Researcher: This site on dUTP diphosphatase from Chrysiogenaceae mixes exposed hydrophobic side chains with polar groups and backbone, so a binder has to cover the former without burying the latter unpaired. We start from a 94-residue minibinder.

The target sequence is MEHIRTLDIRIQLIEGGIIPRYTYEGDAGLDCYARLEQDLLLMPAQWASNVDDAQERTARWCQQRRIDRNHLHVDFIHPVPLGVAIELPDGYEAQIRPRSGLSLQGLICPNSPATIDSGYRGEVHFIAANLSAKPFLIKNADRICQMLILPVPRVNLVISEELSPSQRGTQKFGSSGIE

The starting binder is GRDPDDPNRLLVAVFVFPNISGPPLVVSVILARRDEDGEGPESVERLHEEVRSFEEAERAFERLLARFAPRATDEQLRQAEESFRVQLARVRAS

The two are predicted to dock like this:
């Protein structure tokens, strides 16, 4: 009898999307790919207090690299479409997380863990922002995040006047009796 | 010795953005600790709230920023407030 069950998930591939996949054996999550009509340049979050200065710094950054800023979507934060919509069974959620290598470069998801509920049928997005000190470029078809499919049990909360005893009891920091 | 809470290594980042599903807005406040070279975040603490209106977003921002205020400089707090104002205005306009 197999220890791991494969869960079938229906997906709808959106035009220009790339089917998510496990890249390495044993990966916990599916690699997901950006579906962008324009490449995305994320300005550092710390520049957001002065947008005019941020735009000037960005223009210089692009000029130094021979990048045509007019072909980029430039923003501080952007919901990056991932090119798929998924049908999760009841009792499951999906979580969108940055890839570890990109997280080290300052790419973040500000609402992480980003949960996709089982009833959601729209295109999956990765909310992307930049905590590094320099602009972060995301190109169409970049492998930018991962999606994990996780079981989430439904619970029925039963109100009780008493709870069973345990070794931990109700102990907290500073909550031991002082008498 | 070393002080991991050195204010000069801290960044308070603020994001306001539309939610994909659920309440329509998300307010996120993030305290990031940069490494000594300033290349990227060494550690990140993030808090967020999903809210239903721009008025609720303002109250959420105040609650979330207060969690980090004891560790932030006055200049970092001022910059966070300005960033919130700018980003909220951009969401309103879209």

Modeller: Every structure and binding verdict here comes from computation, not experiment. Initially, binder F15 and F17, on the first strand, cover a largely hydrophobic patch around target I77 and P110. The binder's second helix meets target A48 and S49, and its R90 forms a salt bridge with target D75.

Researcher: What does the replacement E39Q do to the starting design?

Modeller: Predicted binding is unchanged, so the start remains our reference, the best design so far. Binder loop residue E39 grazes target S132 and A133. Glutamine removes the charge and also brushes target L131 and K134, but makes no firm contact.

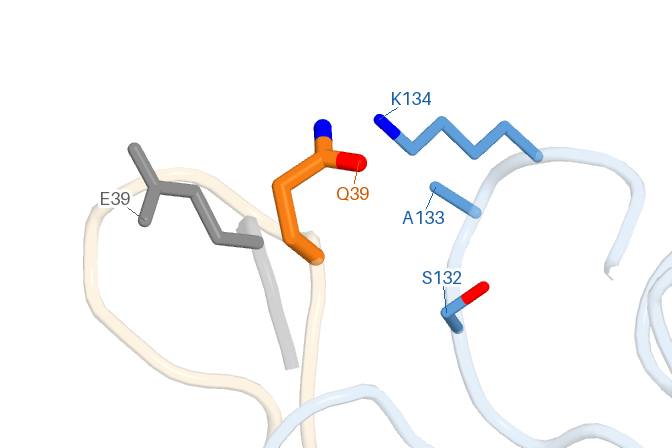
E39Q near target S132, A133 and K134, with the old side chain gray, the new one orange and target residues blue. In every panel, a dashed line is a polar contact in that particular model; the description keeps to bonds found in a majority of the models.

Researcher: And V86P, in the second helix?

Modeller: It is predicted to be tolerated, and the reference stays. Valine only skims target A48 and V51, and proline has no lasting contact. Proline can disturb a helix, but there seems to be little contact here to lose.

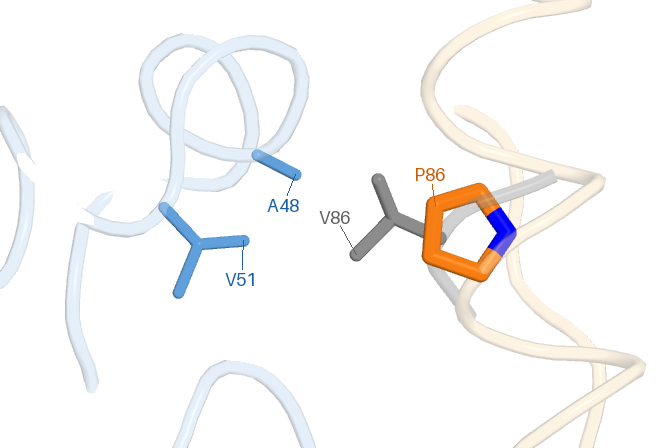
V86P beside target A48 and V51.

Researcher: What about F17N/S21F?

Modeller: Predicted binding holds level, so neither is kept. F17 lies against target I77, P110, N111 and I127, whereas asparagine retains only I77. Binder S28 also loses its hydrogen bond to the target's P110 backbone. Meanwhile, loop residue F21 settles against target Y120, which serine hardly reached, and that gain may offset the losses.

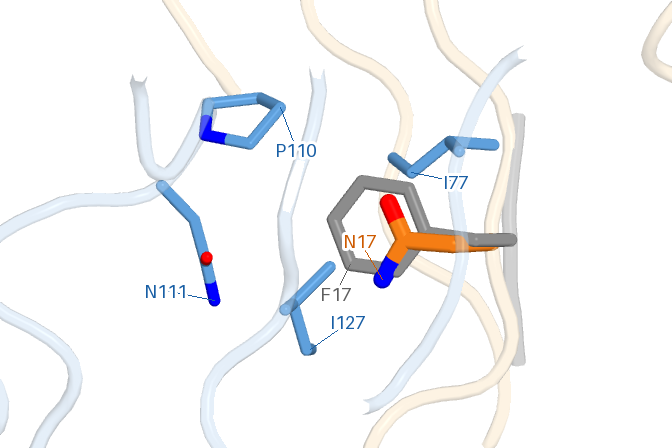
F17N with target I77, P110, N111 and I127.

Researcher: How does R46M fare on the third strand?

Modeller: Predicted binding is improved, and this design becomes the reference. Arginine hydrogen-bonds to the backbone of target C109, while methionine rests against target P110. Although binder F15 loses contact with target I108, a flexible nonpolar chain probably suits the proline ring better than a charge that is costly to strip of water.

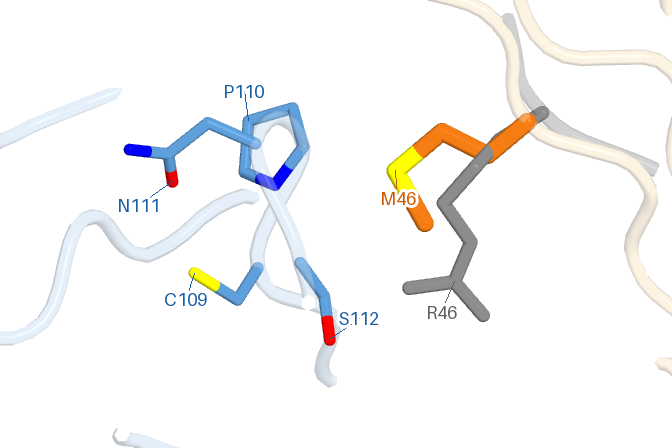
R46M alongside target C109, P110, N111 and S112.

Researcher: With M46 in place, what does I30N/G38S do?

Modeller: The pair is predicted to be tolerated, but is not carried forward. The second strand gives up I30's packing against target P110, and loop position 38 loses a faint touch on target A133. Binder S21 leaves target Y120, but binder F15 and P41 pick up target I108 and L131, respectively, perhaps balancing things.

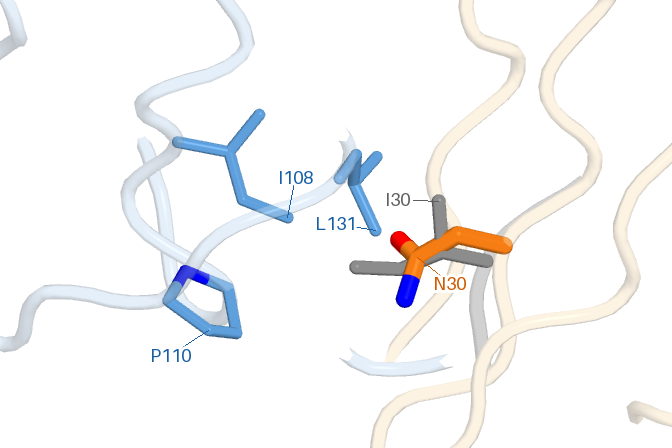
I30N near target I108, P110 and L131.

Researcher: And R34H/E39D?

Modeller: Predicted binding is unchanged, as is the reference. On the second strand, arginine's hydrogen bond to target Q46 gives way to one from histidine to the target's L131 backbone. D39 forms a salt bridge with target K134, and binder P41 gains target L131. Exposed charge pairs compete with water, which may explain why this one brings no net benefit.

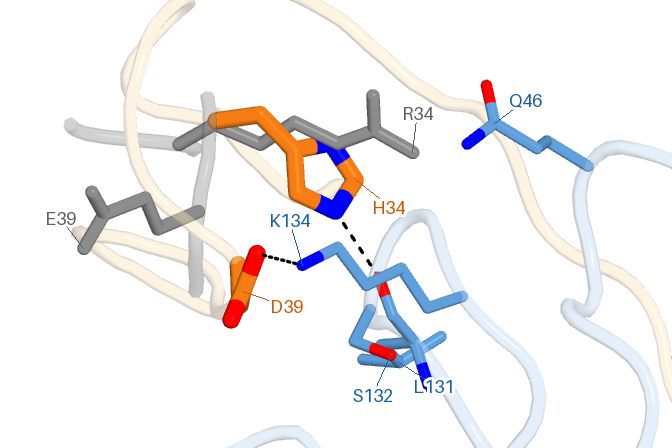
R34H/E39D among target Q46, L131, S132 and K134.

Researcher: What happens with F15V/F17L?

Modeller: Predicted binding is sharply reduced, so both phenylalanines stay. F15 covers target A45, I77, P110 and A129, but valine just grazes I77. L17 loses all of F17's packing and only brushes target P79. Binder L10, V12 and V14 make new contacts while L11 and I20 lose theirs, suggesting that the strand sits differently without both rings. The blame cannot be divided between the replacements.

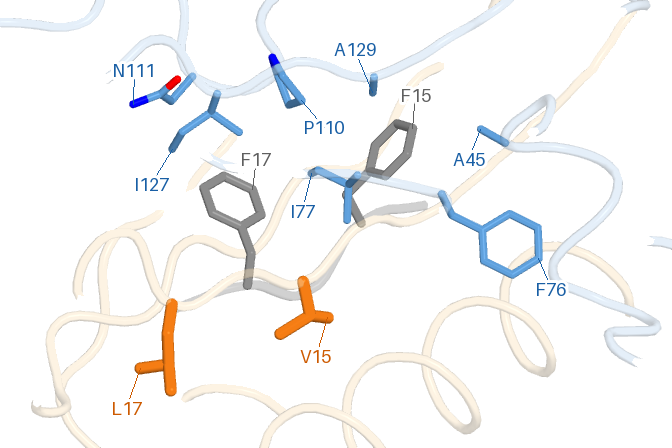
F15V/F17L with target A45, I77, P110, N111, I127 and A129.

Researcher: What about L11S/R90F?

Modeller: This design is much less likely to bind, by the model, and is dropped. On the first strand, serine hardly reaches target Q46, which leucine lay against. In the second helix, phenylalanine cannot replace arginine's salt bridge with target D75 and finds no stable partner. Either loss could be responsible, and binder P41 gaining target L131 does not compensate.

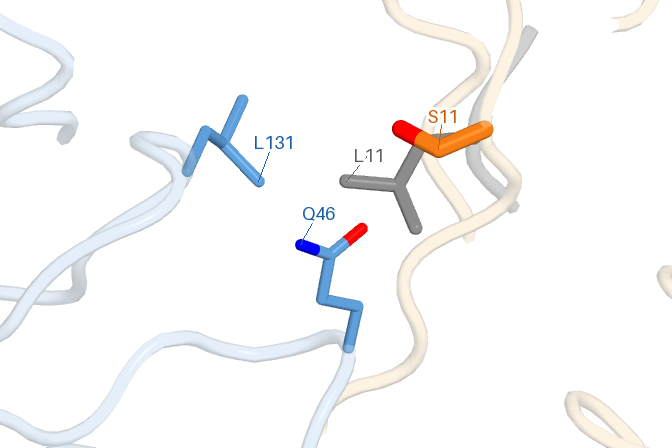
L11S near target Q46 and L131.

Researcher: And L11F/E39Q?

Modeller: It is predicted to bind more tightly and becomes the reference. F11 keeps leucine's contact with target Q46 and extends to target L131, while Q39 makes a backbone-to-backbone hydrogen bond with target A133. Binder P41 and Q79 gain target L131 and S49, respectively, though S21 leaves target Y120. E39Q alone made no difference earlier, which points toward the larger ring, but the two may cooperate.

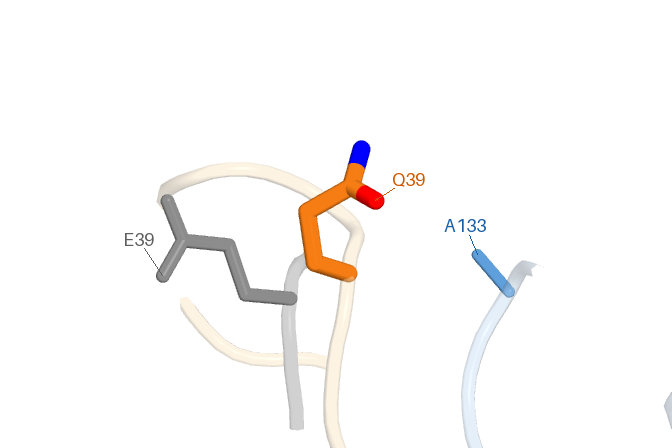
E39Q beside target A133.

Researcher: How does A13L/H48L compare with that?

Modeller: The pair is predicted to be severely damaging, and the reference stands. On the first strand, L13 presses against target A45, Q46 and L131, where alanine made little contact. On the third, L48 still meets target N111 but lacks histidine's polar atoms. Binder R34 loses its hydrogen bond to the target's L131 backbone and its contact with A133, and binder V44 leaves L131. Crowding by L13 is plausible, though L48 may contribute.

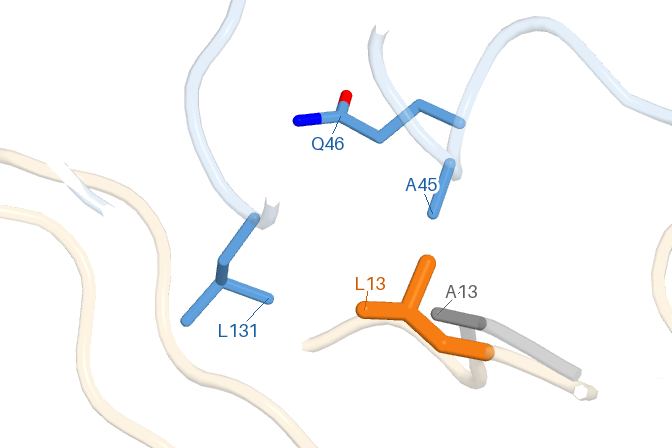
A13L with target A45, Q46 and L131.

Researcher: What does Q39L/S83W do?

Modeller: Predicted binding is reduced, so neither is adopted. In the second helix, tryptophan extends serine's contact with target A48 to V51 and F76. However, L39 loses the backbone hydrogen bond to target A133, binder R34 lets go of target L131 and A133, and binder E82 leaves target S49. The extra hydrophobic contact apparently cannot repay those losses.

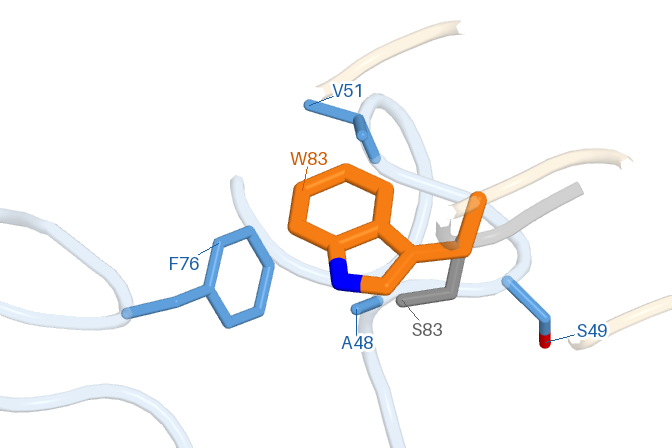
S83W among target A48, S49, V51 and F76.

Researcher: And the loop replacements S21P/P24K?

Modeller: They are predicted to be advantageous, and both enter the reference. S21 has no persistent contact at this stage, whereas proline lies against target Y120, and binder I20 moves from Y120 to target P79. Proline rings pack well on aromatic faces and stiffen loops, which may help here. Neither residue at position 24 holds the target, but an indirect contribution from K24 remains possible.

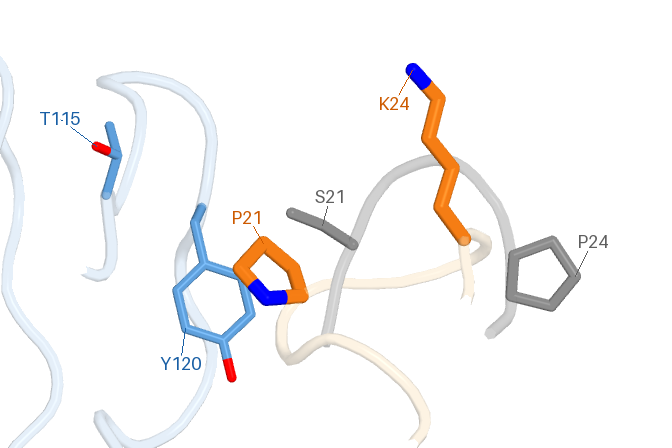
S21P/P24K with target T115 and Y120.

Researcher: What about P41R/H48L?

Modeller: This design is predicted to bind far more weakly and is set aside. Loop residue P41 nestles against target G106 and L131, while arginine finds no settled contact. H48 packs against target N111 and hydrogen-bonds to the S112 backbone; leucine meets P110 instead. The binder shifts, with F11 leaving target Q46 and S28 leaving target P110. Both designs containing H48L fare badly, which casts suspicion on it without isolating it.

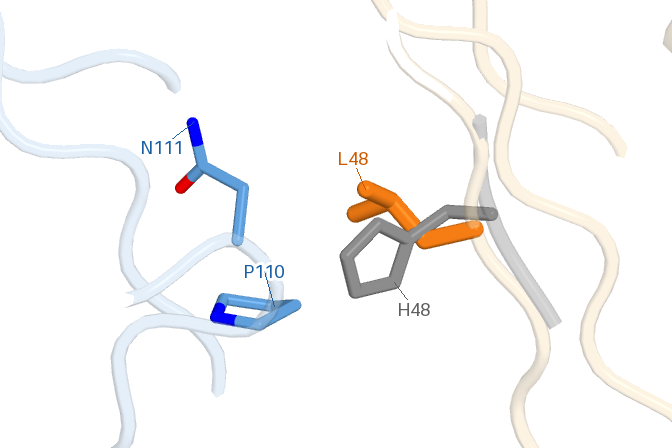
H48L near target P110 and N111, with the old binder laid onto the new pose.

Researcher: How does F11M/F17L turn out?

Modeller: Predicted binding falls steeply, so the reference is retained. M11 keeps target Q46 and L131 and adds A45, but L17 only brushes target N111, giving up the ring's broad coverage. Binder Q39 and H48 lose their hydrogen bonds to the target backbone too. F17L is the likelier culprit, yet F17N was tolerated alongside S21F, so losing that ring is not always costly.

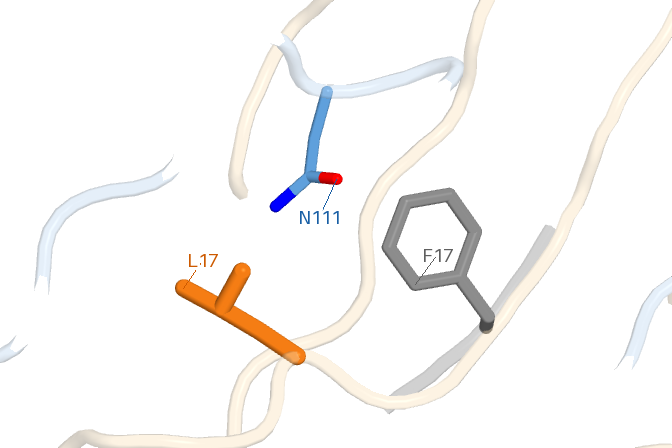
F17L beside target N111, with the old binder laid onto the new pose.

Researcher: And F11Y/S83G?

Modeller: It is less likely to bind, by the model, and is not kept. Tyrosine still meets target Q46, but trades packing on target L131 for a hydrogen bond to its backbone. Binder R34 loses its own bond to that backbone, possibly through competition. Glycine gives up S83's contact with target A48 and its hydrogen bond to the S49 backbone, and may also loosen the helix.

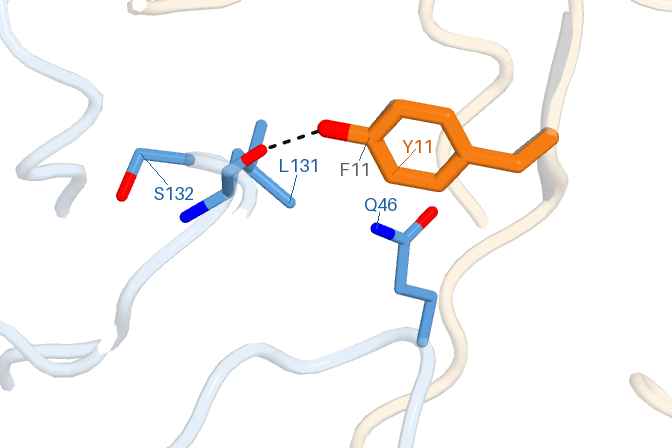
F11Y with target Q46, L131 and S132.

Researcher: Which design is best overall?

Modeller: The one carrying L11F/S21P/P24K/E39Q/R46M. Its modelled interface is confident, and its predicted binding is greatly improved over the start.

Its sequence is GRDPDDPNRLFVAVFVFPNIPGPKLVVSVILARRDEDGQGPESVEMLHEEVRSFEEAERAFERLLARFAPRATDEQLRQAEESFRVQLARVRAS

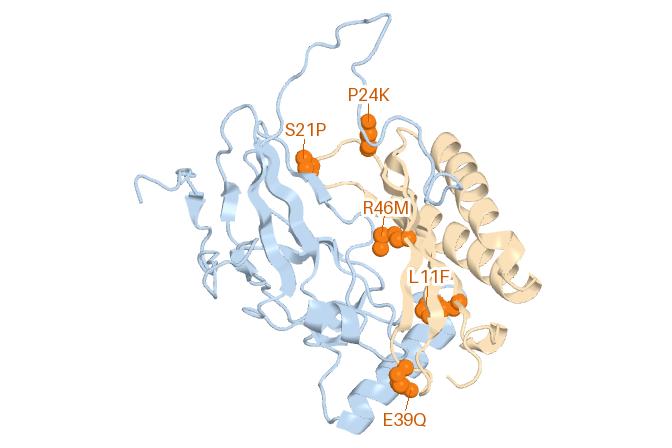
The final complex, with the target pale blue, the binder pale orange and side chains that differ from the start as orange spheres.

Researcher: So what does this target want from a binder?

Modeller: The predictions favor a nonpolar centre, with binder F15 and F17 over target I77 and P110, and M46 against P110, the only gain traced to a single replacement. Around it, they favor F11 and P41 against target L131, and P21 against target Y120. The polar contacts worth preserving include binder S28, R34, Q39, H48 and S83 bonding to target backbone, and R90 pairing with target D75.

They argue against shrinking both central rings, using leucine at binder position 17 or 48, adding bulk at 13, or trading hydrogen bonds for hydrophobic contact at the rim. Those cautions come from paired replacements, so each is provisional.